Client: My target is a DOMON-like domain-containing protein from Sphingomonadales: MAVLGINVTLVEDDNDRLLLRWRVDGGSALSLPAYSGSGRAEELWTTTCFEMFVQGDDRAYVEYNFSPSQRWAAYRFPTYRDGRSDEGLSDPPVIDHQQGDRFFVMTVKLPRPVDENLRIGLSAVIEEEGGVKSYWALAHPDGEPDFHDPACFIAALPAPVRS

My starting binder is an antibody Fv: VH: EVQLQQSGGELAKPGASVKMSCKSSGYTFTDYAMHWAKQAAGAGLEWIGYIYPFQGAIAYNAAFKGKATLAADKSSSTAYMAAAALTSEDSAVYYCARADDGALAYWGQGTTLTVSS VL: DVLMTQAPLTLPVSLGDQASISCRSSQALLYRNDPSKLEWYLQKPGQSPALLIYKASNRFSGVPDRFSGSGSGTDFTLKISRVEAEDLGVYYCFQSELVPYTFGGGTKLEIK

Structure prediction before any mutation:
């Protein structure tokens, strides 16, 4: 495994959109799915995929999957791992990436999902040459990886101030 | 033990509305989703939708959007399903069922709705 | 919506026979490394449906071990190793993977 570390930055812009930027250090052997047109797709987590979990004031949360291919998915869960449905977005996410000799950077811009205080989980599935997969997150629960665990939603974004 | 007791059978005229209940006991009402299903005479099961009583999240089968309305009363541990603008095609047995991670582990006894023609 | 298709529609058996019921989904019931959320129910005459199998292969509490479920993705099977009189009725598969949830059309298990 050549990946040395992953950093992620989350900010909100003037138009109440989230901007995410993942930087993968040591990503020379990173397996990147090819561009396949923008739009929704399924099972993006089977290869390199960058993920965001967003929870507002109650138990419900949305899982976002962002692919270097510019494909994305969003799923709503009314409670932990249960009741999964497709989540619509007002505008599709804008996904861009750049790969260099020693790093990979992916940026995602998307609408803020709700005007509440947000608790946010950030994670990635990384596939490298030879089919080696690794799982990265801001926080992991005890035991096996579980990005749906609310204990992993350690980033915060306060509710926007309107007018 | 988990029990779901549904309200008694209903006889209705076309164009009327009905509200049936599903009273639960033996578990914490707000910890599990309540689902509803329809079974017309001689037919299979058709999923209507669910409600999560804790936060009130609801989803419907598209075929029942506008026909069925789901609700829950936490203080009485009772789920409700209302159906409006009834026709003879709404005549069926209606079941409530408590889900455990999507699996419908416990079912009510059913409420028979008969809409006169 | 995920369409669930069962076969056969009617399955006549003799008591003691093995029975096999298939269920196919119009799209894969897959989410990460989780078991497919595919359930089997038995509805005996005049009764409410009762859960037999959840997550494709797990027997619900009190279900005899002659019932077994298998499959993943789009193809699922319920087997009964030795059919008894109490097993007669209509079997439904059900997917609880993606809202809206959907039932199969049913398979009636009956005596020859």
């Amino acid at each position: 495994m050549a990946v040395l570390g992953i950093n992620v930055t989350l900010v909100e812009d003037d138009n109440d959109r989230l901007l995410l930027r993942w930087r993968v250090d040591g990503g020379s052997a990173l397996s990147l799915p090819a561009y396949s047109g923008s739009g929704r797709a399924e099972e993006l987590w089977t290869t390199t995929c960058f993920e965001m979990f967003v929870q507002g004031d109650d138990r419900a949360y949305v899982e976002y999957n962002f692919s270097p291919s510019q494909r994305w998915a969003a799923y709503r869960f009314p409670t932990y791992r249960d009741g999964r449905s497709d989540e619509g977005l007002s505008d599709p996410p804008v996904i861009d990436h750049q790969q260099g000799d020693r790093f990979f950077v992916m940026t995602v811009k998307l609408p803020r999902p709700v005007d509440e205080n947000l608790r946010i989980g950030l994670s990635a599935v990384i596939e490298e040459e030879g089919g080696v997969k690794s799982y990265w997150a801001l926080a992991h629960p005890d035991g096996e990886p579980d990005f749906h665990d609310p204990a992993c939603f350690i980033a915060a974004l306060p509710a926007p101030v309107r007018s | 033990e988990v029990q779901l007791q549904q309200s008694g059978g209903e006889l209705a005229k076309p164009g009327a509305s009905v509200k049936m209940s599903c009273k639960s006991s033996g578990y914490t009402f707000t910890d599990y989703a309540m689902h509803w299903a329809k079974q017309a005479a001689g037919a299979g099961l058709e999923w209507i939708g669910y409600i999560y009583p804790f936060q009130g999240a609801i989803a419907y089968n598209a075929a029942f959007k506008g026909k069925a309305t789901l609700a829950a009363d936490k203080s009485s541990s009772t789920a409700y399903m209302a159906a409006a603008a009834l026709t003879s095609e709404d005549s069926a047995v209606y079941y409530c069922a408590r889900a455990d991670d999507g699996a419908l582990a416990y079912w009510g006894q059913g409420t028979t709705l008969t809409v006169s023609s | 919506d995920v369409l669930m298709t069962q076969a056969p529609l009617t399955l006549p058996v003799s008591l003691g026979d093995q029975a096999s019921i298939s269920c196919r989904s119009s799209q894969a019931l897959l989410y990460r490394n989780d078991p497919s959320k595919l359930e089997w129910y038995l509805q005996k005459p005049g009764q409410s449906p009762a859960l037999l199998i959840y997550k494709a292969s797990n027997r619900f509490s009190g279900v005899p071990d002659r019932f077994s479920g298998s499959g993943s993705g789009t193809d699922f099977t319920l087997k009964i190793s030795r059919v008894e009189a109490e097993d007669l009725g209509v079997y439904y598969c059900f997917q609880s993977e993606l809202v809206p949830y959907t039932f199969g059309g049913g398979t009636k298990l009956e005596i020859k």

Where does it sit?

Consultant: Mainly on the target loop from P78 to D86. The heavy chain (HC) also reaches D58 and R59, and the light chain (LC) reaches W45, E51 and E63. Binder residues carry HC or LC, target residues have no prefix, and numbering is sequential along each chain. The structures are computed, so every effect on binding is a prediction rather than a measurement.

Client: LC Y31, in CDR-L1, hydrogen-bonds to E63 and H148 and also lies against F77 and R84. What does LC Y31L do?

Consultant: It scores far below the starting design, our reference. No reliable pose emerges, so its contacts are unknown. A purely hydrocarbon side chain may be a poor match for these polar neighbors.

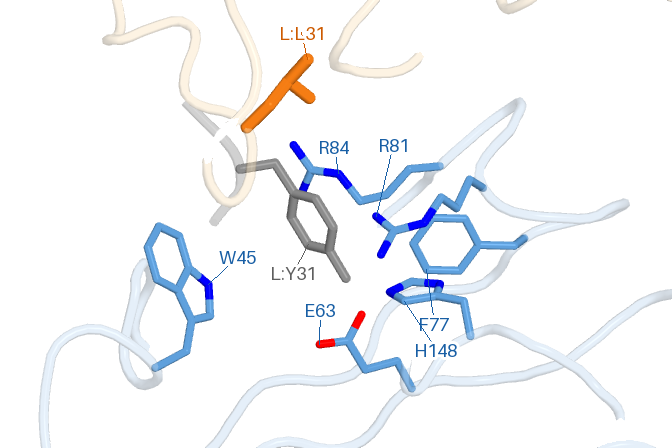
LC Y31L is overlaid on the earlier pose, with the old side chain gray, the new one orange and target residues, including E63, F77 and H148, blue. Each close-up shows one of several predicted models, with close polar atoms joined by dashes; the text goes by what most predictions agree on, which may be fewer bonds.

Client: HC D101, in CDR-H3, sits near the like-charged D82, while LC D34, in CDR-L1, forms a salt bridge with R81. What about HC D101E with LC D34Y?

Consultant: That design comes out behind in the prediction, and its placement is uncertain. Glutamate keeps the negative charge and tyrosine cannot form the salt bridge, but neither substitution can be blamed separately.

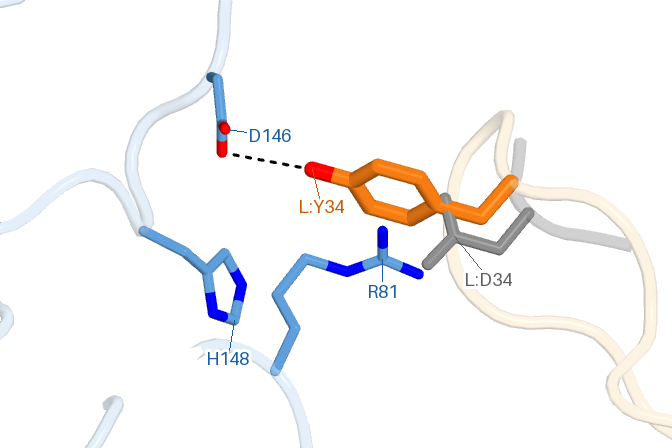
LC D34Y is shown with target R81, D146 and H148.

Client: HC Y52, in CDR-H2, rests on P78, T79 and D82, hydrogen-bonding to the last. LC L98, in CDR-L3, touches R84 and S85. How do HC Y52V and LC L98Q fare?

Consultant: Predicted affinity increases, and this design becomes the reference. The valine keeps P78 and T79, while the glutamine only grazes R84. HC H35 now hydrogen-bonds to D82, HC D31 gains a salt bridge and a backbone hydrogen bond with R59, and HC D101 is no longer close to D82. LC Y31 loses its packing on F77 and R84. The smaller valine may let the heavy chain settle better, though the gain belongs to the pair.

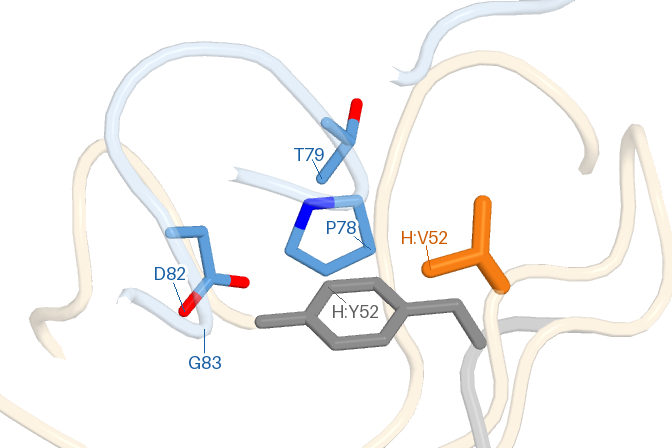
HC Y52V is shown with target P78, T79, D82 and G83.

Client: With HC V52 against P78 and T79, what happens with HC V52L?

Consultant: It is predicted to be severely damaging, and the model finds no dependable pose. Size alone is an unlikely explanation, since the larger tyrosine fits in the starting design. Leucine branches farther from the backbone than valine, and that shape may fit poorly here.

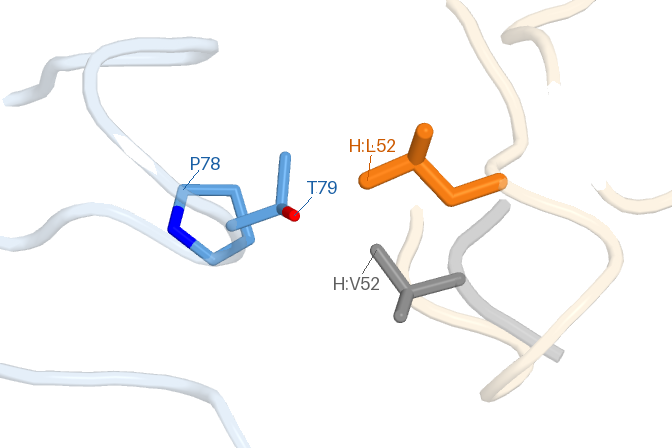
HC V52L appears beside target P78 and T79.

Client: In the reference, LC Y31 lies against E63 and hydrogen-bonds to it. What about LC Y31Q?

Consultant: This design is superior by the score and takes over as the reference. The glutamine merely brushes W45 and R81, but new packing appears elsewhere: LC L30 on W45, LC R32 on E51 and HC D101 on Y80. A slimmer side chain may let its neighbors approach. Given leucine's result, albeit in an earlier background, polarity probably matters too.

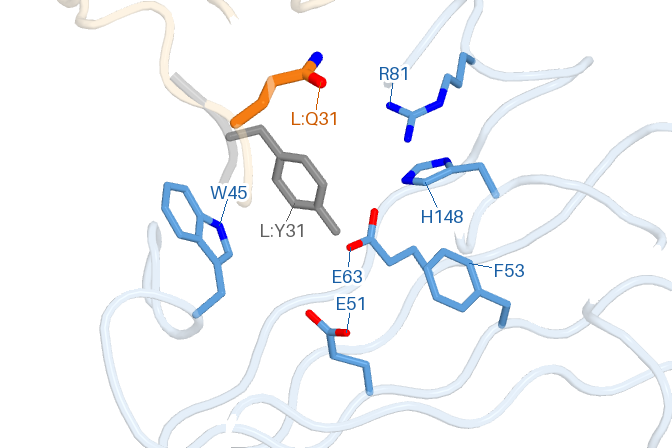
LC Y31Q is shown among target residues including W45, E63 and R81.

Client: LC D34 has its salt bridge with R81, and LC E97, in CDR-L3, has a salt bridge and a backbone hydrogen bond with R84. Suppose LC D34Y comes with LC E97Y?

Consultant: The pair comes out ahead in the prediction and is carried forward. LC Y34 lies against R81, and LC Y97 packs against R84 and hydrogen-bonds to it. Packing is lost between HC D101 and Y80, LC R32 and E51, and LC N33 and Y135. Aromatic rings can cover an arginine's broad side chain, which may be worth more here than salt bridges, but the individual contributions are unresolved.

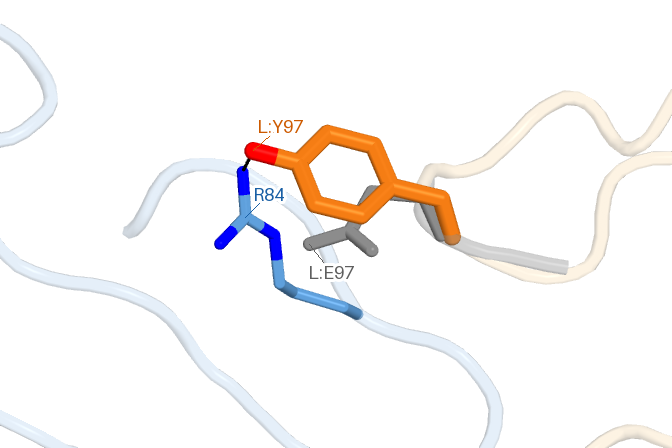
LC E97Y appears with target R84.

Client: LC S36, in CDR-L1, has no lasting contact with the target. What does LC S36P change?

Consultant: It is predicted to be tolerated, with no clear gain, so the reference stands. Proline also stays clear of the target, and the loop apparently accepts its stiffer backbone.

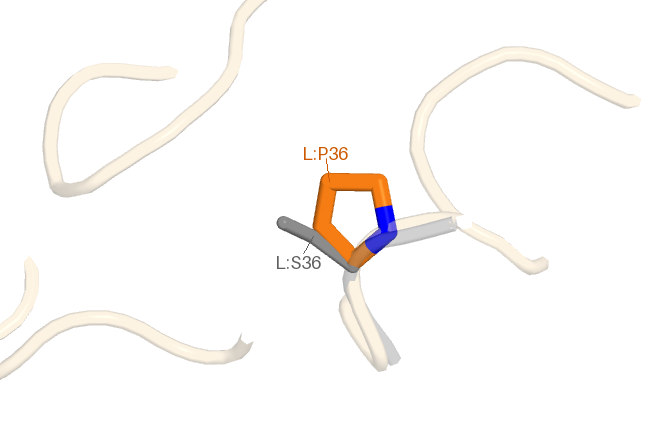
LC S36P is shown with no target residue near enough to draw.

Client: HC I58, in CDR-H2, makes no consistent contact, and LC N33, in CDR-L1, just grazes Y135. How about HC I58T with LC N33H?

Consultant: The design scores about level with the reference, and neither substitution is kept. The threonine remains disengaged, while the histidine rests against Y135 and hydrogen-bonds to it. An added contact need not raise predicted affinity.

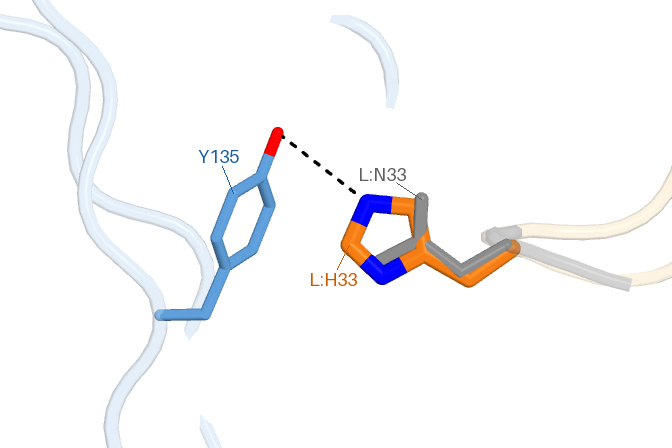
LC N33H is shown beside target Y135.

Client: HC A33, in CDR-H1, lightly touches T79 and D82. LC Q98 by now lies against R84 and hydrogen-bonds to R84 and D86. What of HC A33F with LC Q98M?

Consultant: Predicted affinity decreases. The phenylalanine covers P78, T79, D82 and G83, and the methionine meets Y75, R84 and S85. HC Y50 and HC D101 gain hydrogen bonds involving backbone, but the glutamine's bonds disappear, as do the links from HC D31 to R59 and HC H35 to D82. HC D101 is also back near D82's charge. The extra packing seems not to repay these polar costs.

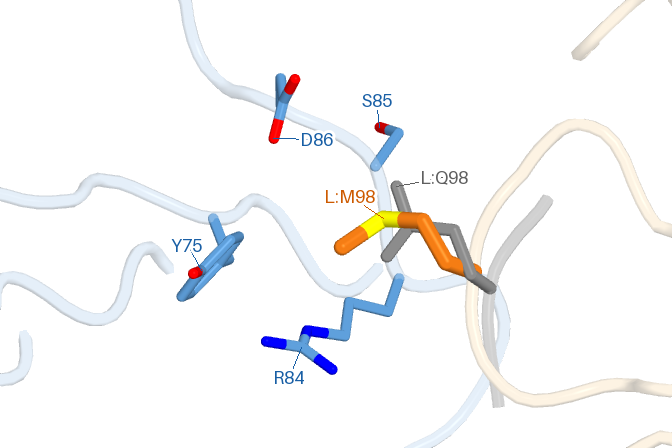
LC Q98M appears with target Y75, R84, S85 and D86.

Client: With LC N33 skimming Y135 and LC S36 off the target, what if LC N33H and LC S36P are combined?

Consultant: Predicted affinity is essentially unchanged, and the reference stays. The histidine leans on Y135, here without a hydrogen bond, and the proline finds no partner. Both positions seem permissive of these substitutions.

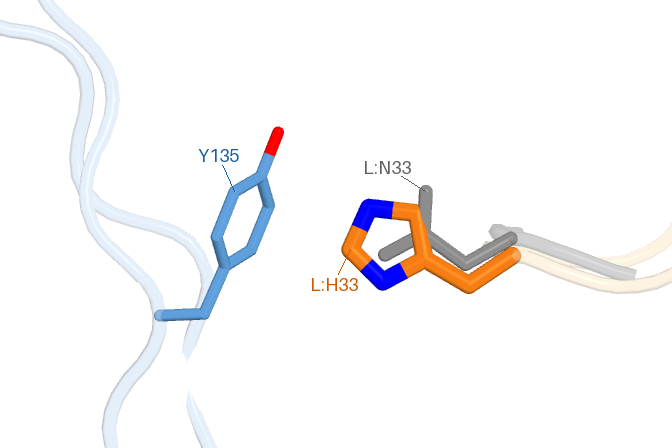
LC N33H is drawn with target Y135.

Client: HC V52 touches P78 and T79, while LC Y101, in CDR-L3, hydrogen-bonds to D82 and the backbone of G83. How do HC V52T and LC Y101W compare?

Consultant: They come out far behind in the prediction. The threonine keeps only P78, and the tryptophan sits on G83 without tyrosine's hydrogen bonds. HC H35 loses D82, HC D31 its backbone bond to R59, and HC F54 its contact with D58, while HC D101 nears D82's charge. HC G102 does gain a backbone bond to D82, and LC Y34 reaches Y80. Disturbed bonding around D82 is a plausible cause, though either substitution could contribute.

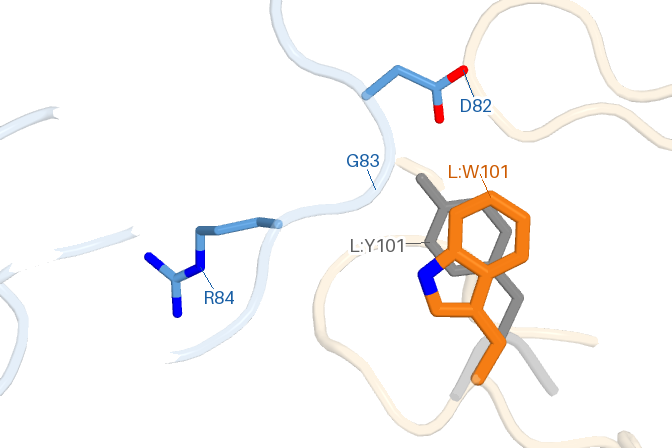
LC Y101W is shown with target D82, G83 and R84.

Client: LC L30, in CDR-L1, rests on W45, and LC Y101 bonds to D82 and G83. What about LC L30Y with LC Y101F?

Consultant: This design is greatly inferior by the score. LC Y30 still meets W45, but the phenylalanine, lacking a hydroxyl, only lies against G83. HC H35 loses D82, HC V52 loses T79 and HC D101 loses R81, although new contacts join HC Y50 to G83, LC Q31 to E63 and LC V99 to S85. The missing hydroxyl is the likeliest explanation, but no design isolates it.

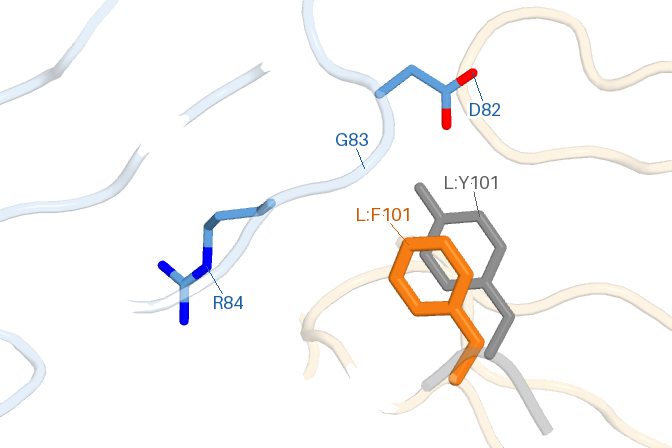
LC Y101F appears beside target D82, G83 and R84.

Client: In CDR-H2, HC Y50 lies on P78 and G83, and HC F54 on D58 and R59. What follows from HC Y50F with HC F54L?

Consultant: The pair scores below the reference. HC F50 keeps the same partners, but HC L54 holds only R59. HC H35 again loses D82, HC V52 loses P78 and HC D101 loses R81. Trimming these side chains may loosen the heavy chain's seating.

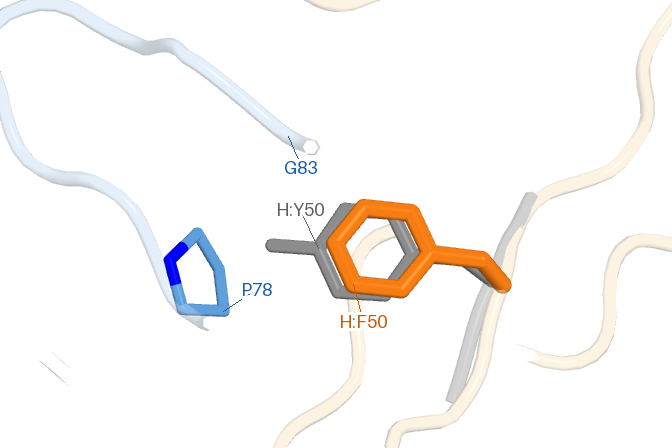
HC Y50F is shown with target P78 and G83.

Client: HC D101 now rests against R81. What does HC D101Y do?

Consultant: It is predicted to be damaging. The tyrosine lies on Y80 instead, and backbone hydrogen bonds appear from HC T30 to R59 and LC Y97 to R84. The contacts do not clearly explain the decline, though a small acidic residue may better suit the positive R81.

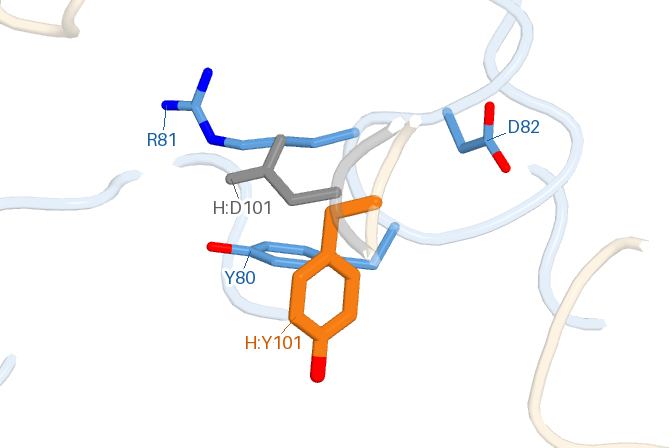
HC D101Y appears with target Y80, R81 and D82.

Client: Which design is best overall?

Consultant: The one carrying HC Y52V, LC Y31Q, LC D34Y, LC E97Y and LC L98Q. It scores far above the start, with a confidently modeled interface: VH: EVQLQQSGGELAKPGASVKMSCKSSGYTFTDYAMHWAKQAAGAGLEWIGYIVPFQGAIAYNAAFKGKATLAADKSSSTAYMAAAALTSEDSAVYYCARADDGALAYWGQGTTLTVSS VL: DVLMTQAPLTLPVSLGDQASISCRSSQALLQRNYPSKLEWYLQKPGQSPALLIYKASNRFSGVPDRFSGSGSGTDFTLKISRVEAEDLGVYYCFQSYQVPYTFGGGTKLEIK

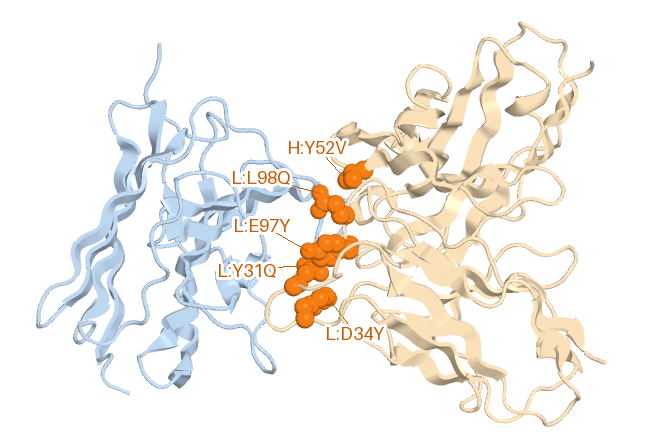
The whole final complex shows the target in pale blue, the binder in pale orange and side chains that differ from the start as orange spheres.

Client: What does this target want from a binder?

Consultant: The predictions favor a close fit around the loop from P78 to D86. At its center, they favor hydrogen-bond donors for D82, namely LC Y101 and HC H35, with compact HC V52 and aromatic HC Y50 against P78. They favor tyrosines at LC 34 and LC 97 against R81 and R84, supported by polar LC Q31 and LC Q98 and the backbone pairing of LC V99 with R84. On the flanks, acidic HC D31 and aromatic HC F54 meet R59, LC L30 covers W45, and basic LC R32 pairs with E51.

They disfavor leucine at HC 52 or LC 31, tyrosine at HC 101, and combinations that give up the hydrogen bonds from LC Y101 or HC H35 to D82, even when new packing appears elsewhere.